# Editing a nanobody against a helix-turn-helix protein

The target is a helix-turn-helix domain-containing protein from Gammaproteobacteria, and the sequence used here may be just one domain of it.

Target sequence: MSHDSPLPLRLRQARERKGLSQRRLGLNAGLDELSASPRINHYERGRHAPDYSTLSRLAWVLEVPVAFFYAGEDELADWLLLWQEVPQPVRQQTLAELRAHRDEE

The binding site is mostly helical. Its helices contribute R24, L27 to A29, Y52, S56, R57, A59 to V61, V66, A67, W83, Q84 and R91, while loops supply G30, E63 and P65. The binder is a nanobody of 117 residues.

Starting nanobody: DVQLVESGGGVVQPGGSLRLSCVASGYTVSDGHMGWYRQAPGKEREKVAHILDDGGTEYADSAKGRFTISRDESKNTVYLQMNSLRPEDTAAYYCRAYVLAEDLAYWGQGTLVTVSS

All structures and binding effects described here come from computation, and none has been measured. Residues are numbered sequentially along each chain, without an antibody numbering scheme. Each design makes an edit to the current lead, the best nanobody so far, and is compared with it.

## R96S

What happens when R96, in the nanobody's CDR3, becomes serine?

The result is a large predicted loss. Arginine hydrogen-bonds to the backbone of target W60 and packs against W60 and E63. Serine still bonds to W60 and touches it, but no longer reaches E63. The pose shifts, and nanobody H50 loses its hold on target N28 and its hydrogen bond to W60. New contacts from nanobody K47 to target L27 and N28 evidently do not compensate.

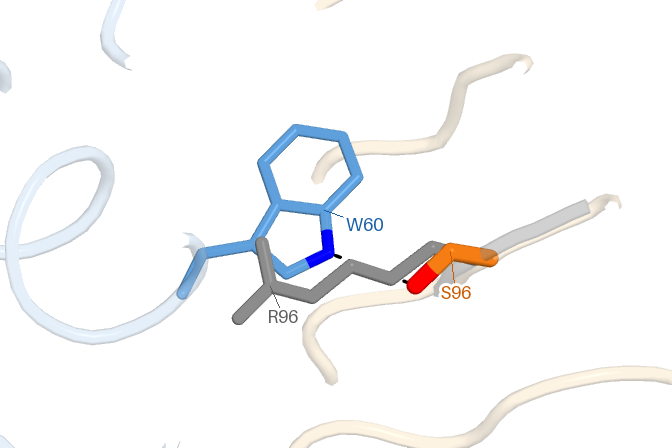
R96S beside target W60, with the old binder laid onto the new pose, the old side chain in gray, the new one in orange and the target's residues in blue. In every panel, a dashed line is a polar contact in that particular model; some don't hold up in repeat predictions, and the text doesn't count them.

## L104V

How does valine compare with leucine at CDR3 position 104?

It is predicted to weaken binding. Leucine rests against target Q84, whereas valine loses that contact and only grazes target R91. The shorter side chain probably cannot reach far enough to cover this helical surface.

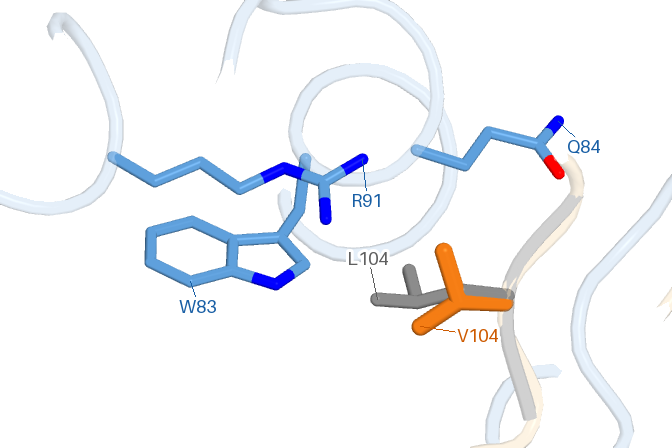
L104V with target W83, Q84 and R91.

## R96W

What does tryptophan do in place of the nanobody's R96?

It is strongly disfavored by the calculation. No reliable pose emerges, so there are no new contacts to interpret. A broad, rigid ring is plausibly a poor substitute for the flexible, charged arginine that lies against target W60 and E63.

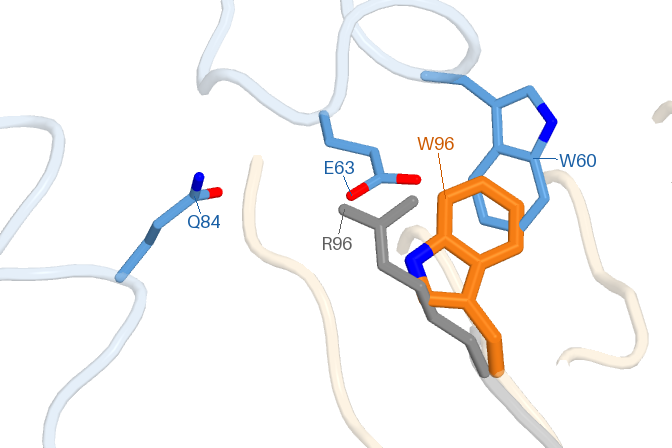
R96W laid onto the earlier design's pose, with target W60, E63 and Q84.

## D103G

What follows from removing the side chain of D103 in CDR3?

The modelled interface deteriorates. Aspartate packs against target P65 and V66 and hydrogen-bonds to the backbone of V66 and A67. Glycine manages only a backbone-to-backbone bond with V66. Nanobody Y98 picks up packing against target S56, A59 and V66, but this apparently falls short of replacing the aspartate's grip.

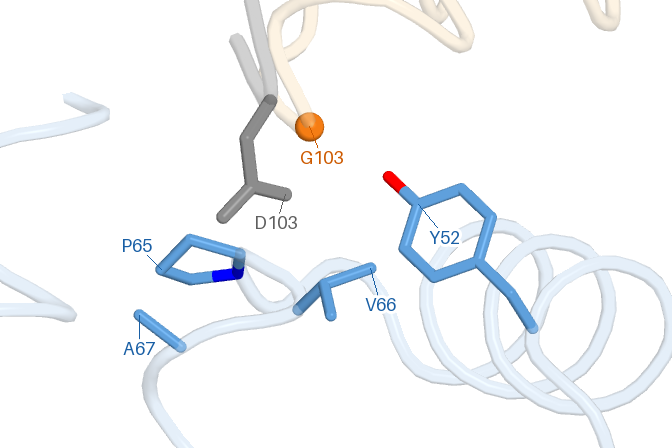
D103G with target Y52, P65, V66 and A67.

## D54G

And if glycine replaces D54, in the nanobody's CDR2?

Predicted binding is about the same. Aspartate packs against target R57 and forms a salt bridge with it, while glycine hardly makes contact. That bridge seems to add little, perhaps because the neighboring nanobody D53 also pairs with R57.

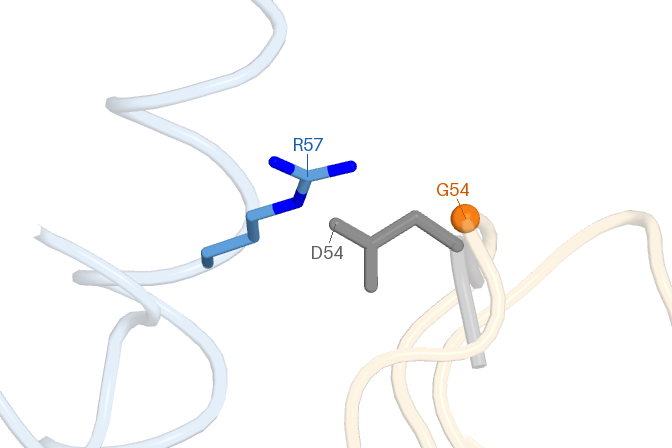
D54G with target R57.

## D103I

How does isoleucine fare at nanobody position 103?

It is predicted to weaken binding sharply. The hydrogen bonds to the backbone of target V66 and A67 disappear, and the packing dwindles to a faint touch on P65. Isoleucine's side chain cannot accept hydrogen bonds, and its branched bulk may also keep the loop from approaching as closely as glycine allows.

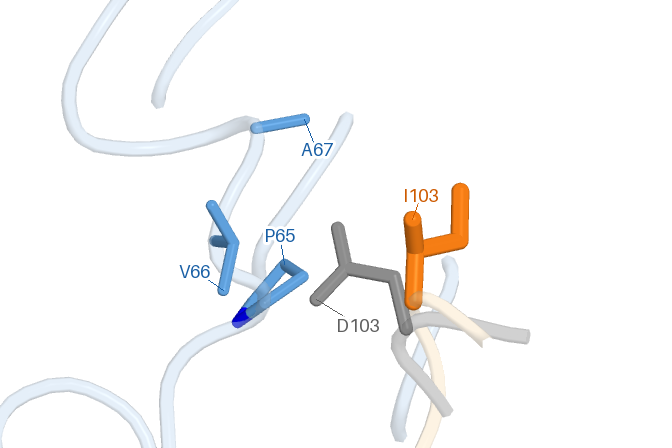
D103I with target P65, V66 and A67.

## D103Y

What about tyrosine, a large residue with a polar tip, at the same position?

This brings a large predicted loss. The ring packs against target Y52, and nanobody Y98 gains a hydrogen bond to that residue, but the aspartate's contacts with target P65, V66 and A67 are gone. The spot appears to suit a short acceptor that can sit right against the target's backbone.

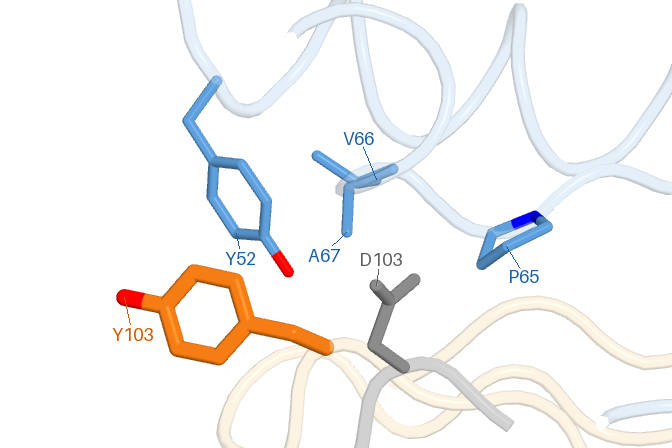
D103Y with target Y52, P65, V66 and A67.

## D54E

What is the effect of lengthening the nanobody's D54 to glutamate?

The calculation is essentially indifferent. Although the charge is kept, glutamate only brushes target R57, and nanobody D53 loses its salt bridge to R57 as well. With neither acid paired and the outcome unchanged, these bridges look dispensable, as charge pairs exposed to water often are.

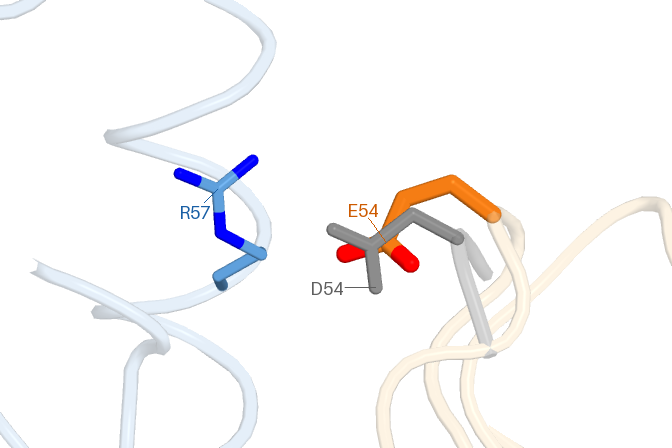
D54E with target R57.

## D53E

How does the same lengthening play out next door, at CDR2 position 53?

There is no appreciable predicted change. Glutamate forms a salt bridge with target R57 just as aspartate does. The flexible arginine can presumably accommodate either length, so the starting nanobody remains the current lead.

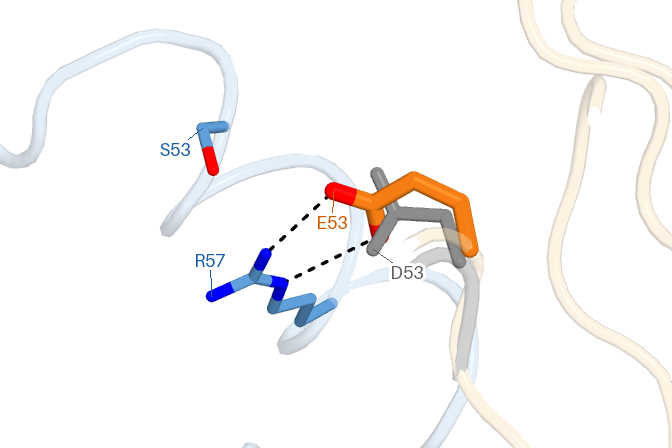
D53E with target S53 and R57.

## L100T

What changes when L100 in CDR3 becomes the smaller, polar threonine?

The modelled interface is about as good as before. Leucine only skims target Y52 and S56, while threonine packs against Y52 and bonds to it through its own backbone. Nanobody Y37 gains packing and a hydrogen bond with target E63, and nanobody A105 meets target Q84. However, nanobody R96 loses its bond to the backbone of target W60. The gains and the loss may cancel, and the edit is not kept.

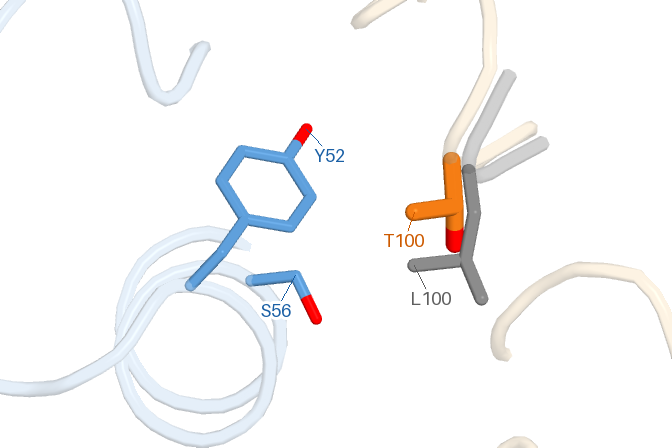
L100T with target Y52 and S56.

## R96N

How does asparagine, polar but uncharged, do at nanobody position 96?

The modelled interface deteriorates severely. Asparagine hydrogen-bonds to target W60 but lacks arginine's packing on W60 and E63. The damage spreads: nanobody Y37 comes off W60, and nanobody H50 loses its bond to W60 and its packing on target N28. As with serine, a hydrogen bond alone seems unable to replace arginine's reach and charge.

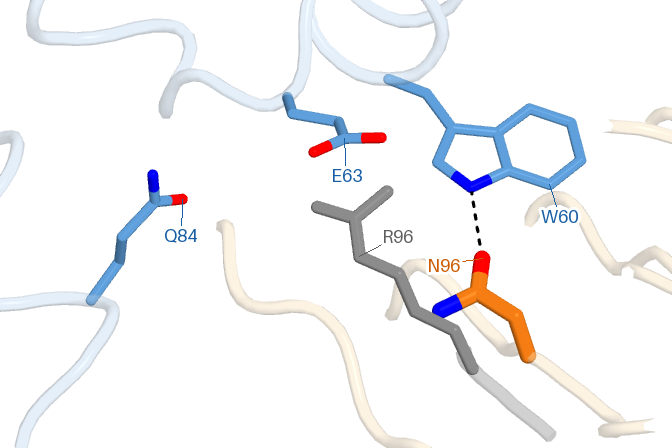
R96N with target W60, E63 and Q84.

## G35F

What happens if phenylalanine replaces G35 in the nanobody's CDR1?

The predicted loss is large, and the complex cannot be placed with confidence. Glycine makes only marginal contact with target W60. A likely reading is that its lack of a side chain leaves room for the tryptophan, and that an added ring takes up that room.

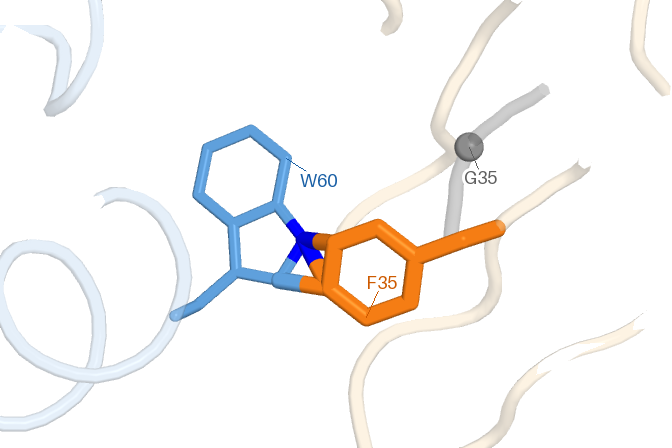
G35F with target W60.

## L52H

How does histidine compare with leucine at CDR2 position 52?

The two come out roughly level in the calculation. Leucine packs against target R57 and W60, and histidine keeps only R57. Elsewhere, nanobody Y98 gains a hydrogen bond to the backbone of target V66, which may offset the lost packing. Leucine stays in the current lead.

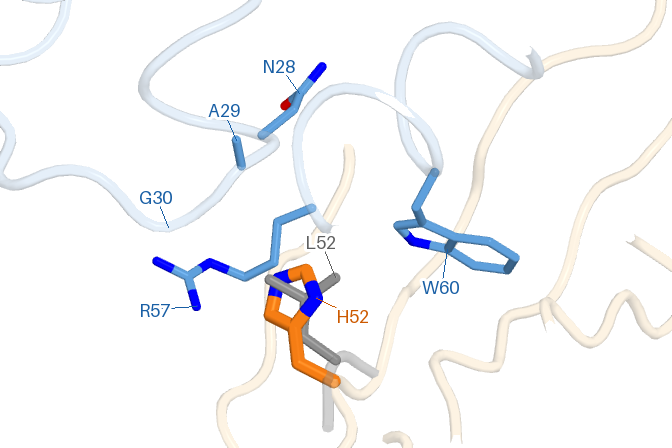
L52H with target N28, A29, G30, R57 and W60.

## R96I

What does hydrophobic isoleucine do in place of the nanobody's R96?

It is predicted to weaken binding greatly. Isoleucine packs against target W60, but gives up the bond to its backbone and the contact with target E63. Nanobody Y37 trades its packing on W60 for a hydrogen bond to E63. Arginine's advantage over all these replacements probably lies in combining packing, hydrogen bonding and a positive charge near an acidic residue.

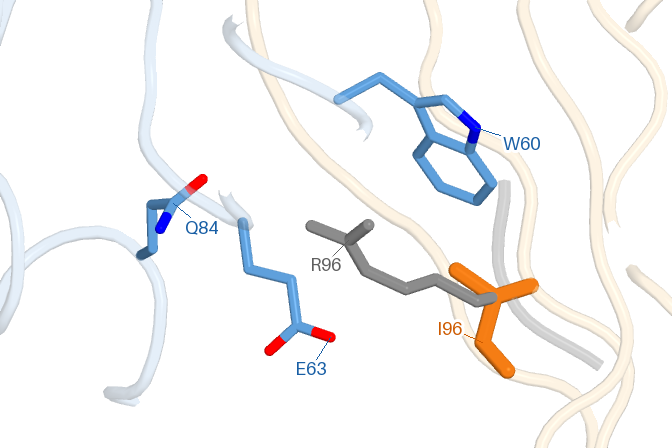
R96I with target W60, E63 and Q84.

## G35L

How does leucine, smaller and more flexible than phenylalanine, fare at nanobody position 35?

The calculation disfavors it heavily and again finds no dependable pose. That leaves no contacts to compare, but the result fits the idea that bulk here crowds target W60. A position that scarcely touches the target can still matter for the space it leaves.

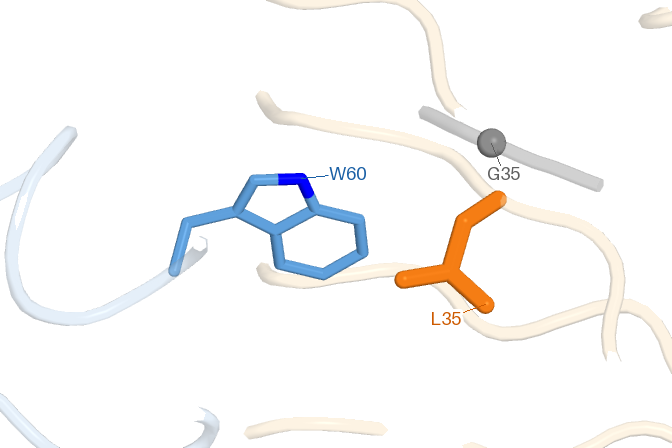
G35L with target W60.

## L104F

What comes of putting phenylalanine at CDR3 position 104?

The edit yields a predicted gain. Phenylalanine keeps leucine's packing on target Q84 and extends it to R91, while the backbone of nanobody D103 gains a hydrogen bond to Q84. A flat ring is well suited to lying against long polar side chains, and the order of valine, leucine and phenylalanine suggests that reach counts here. This design becomes the current lead.

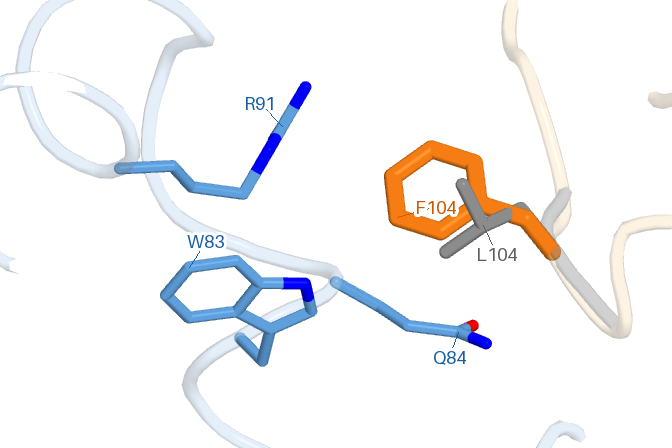
L104F with target W83, Q84 and R91.

## L52F

With F104 in place, what does phenylalanine do at CDR2 position 52?

The modelled interface improves. In the current lead, leucine packs against target A29, R57 and W60, and phenylalanine meets the same residues. Nanobody H33 adds packing on target S56, but H50 loses its packing on target N28, and the nanobody's D53 salt bridge and D54 packing with target R57 both go.

These contacts alone do not explain the gain. The ring may fill the space more fully, offering a broader nonpolar face than leucine or histidine. The edit is carried forward with L104F.

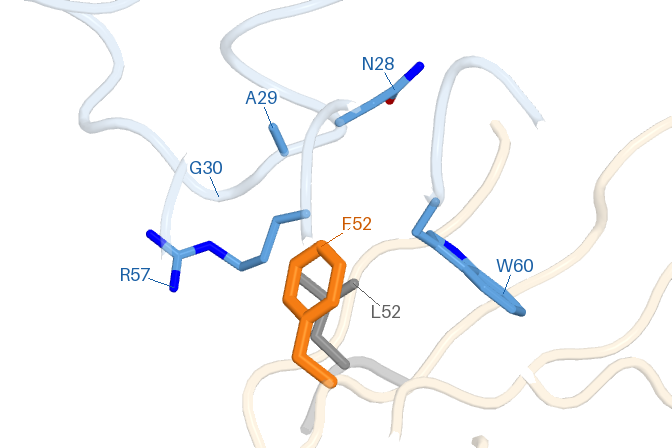
L52F with target N28, A29, G30, R57 and W60.

## F52I

What happens when the nanobody's new F52 is changed to isoleucine?

The change is disfavored by the calculation. Isoleucine keeps the packing on target R57 but loses A29 and W60, and nanobody H33 no longer packs on target S56. Nanobody H50 regains its packing on target N28, and nanobody D53 and D54 both form salt bridges with R57. Those bridges appear to be worth less than the ring's packing, so F52 stays.

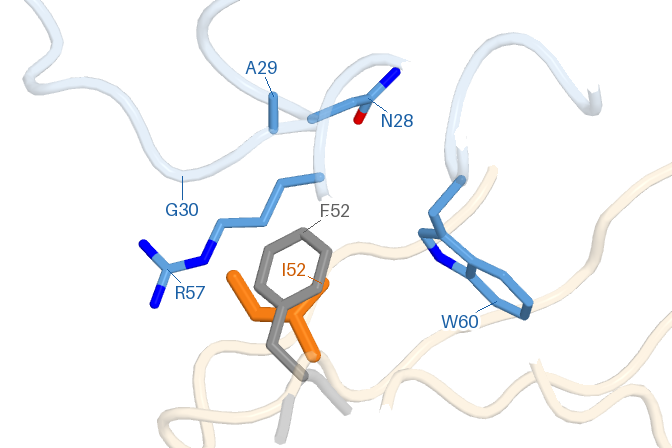
F52I with target N28, A29, G30, R57 and W60.

## E58V

What is the effect of swapping E58 in CDR2 for valine?

Predicted binding hardly moves. Both side chains pack against target N28, which suggests that this contact does not depend on the negative charge. The current lead keeps its glutamate.

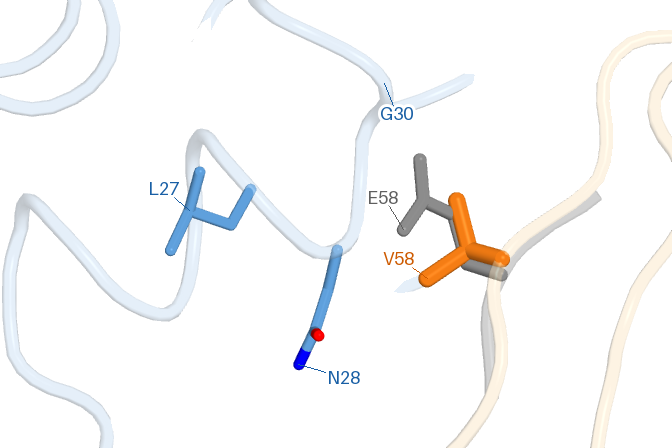
E58V with target L27, N28 and G30.

## The resulting nanobody

The best design overall is L52F+L104F. It is predicted to bind more strongly than the starting nanobody, and its interface is modelled with confidence.

Final nanobody: DVQLVESGGGVVQPGGSLRLSCVASGYTVSDGHMGWYRQAPGKEREKVAHIFDDGGTEYADSAKGRFTISRDESKNTVYLQMNSLRPEDTAAYYCRAYVLAEDFAYWGQGTLVTVSS

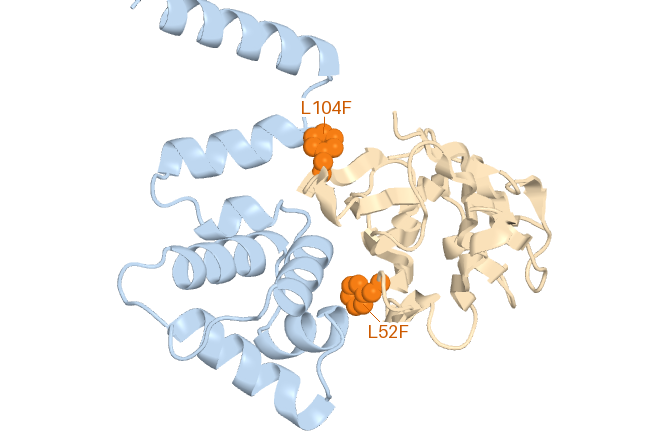
The whole final complex, with the target in pale blue, the binder in pale orange and the L52F and L104F side chains as orange spheres.

## What this target wants from a binder

The predictions favor a binder built around target W60, which the nanobody surrounds with H33, Y37, H50, F52, R96 and Y98. Among the positions edited, they favor arginine at 96, bonding to the W60 backbone and reaching target E63, and glycine at 35, where it seems to leave room for W60. At 103 they favor aspartate, a short acceptor for the backbone of target V66 and A67.

Phenylalanine is the preferred side chain among those tried at nanobody position 52, against target A29, R57 and W60, and at 104, against target Q84 and R91. The edits at nanobody positions 53, 54, 58 and 100 make little predicted difference, and salt bridges to target R57 do not look worth preserving at the expense of packing.

The calculations argue against adding bulk at nanobody position 35, replacing R96 or D103 (the latter especially with something large), and using the beta-branched isoleucine at 52 or valine at 104 where an aromatic ring can sit.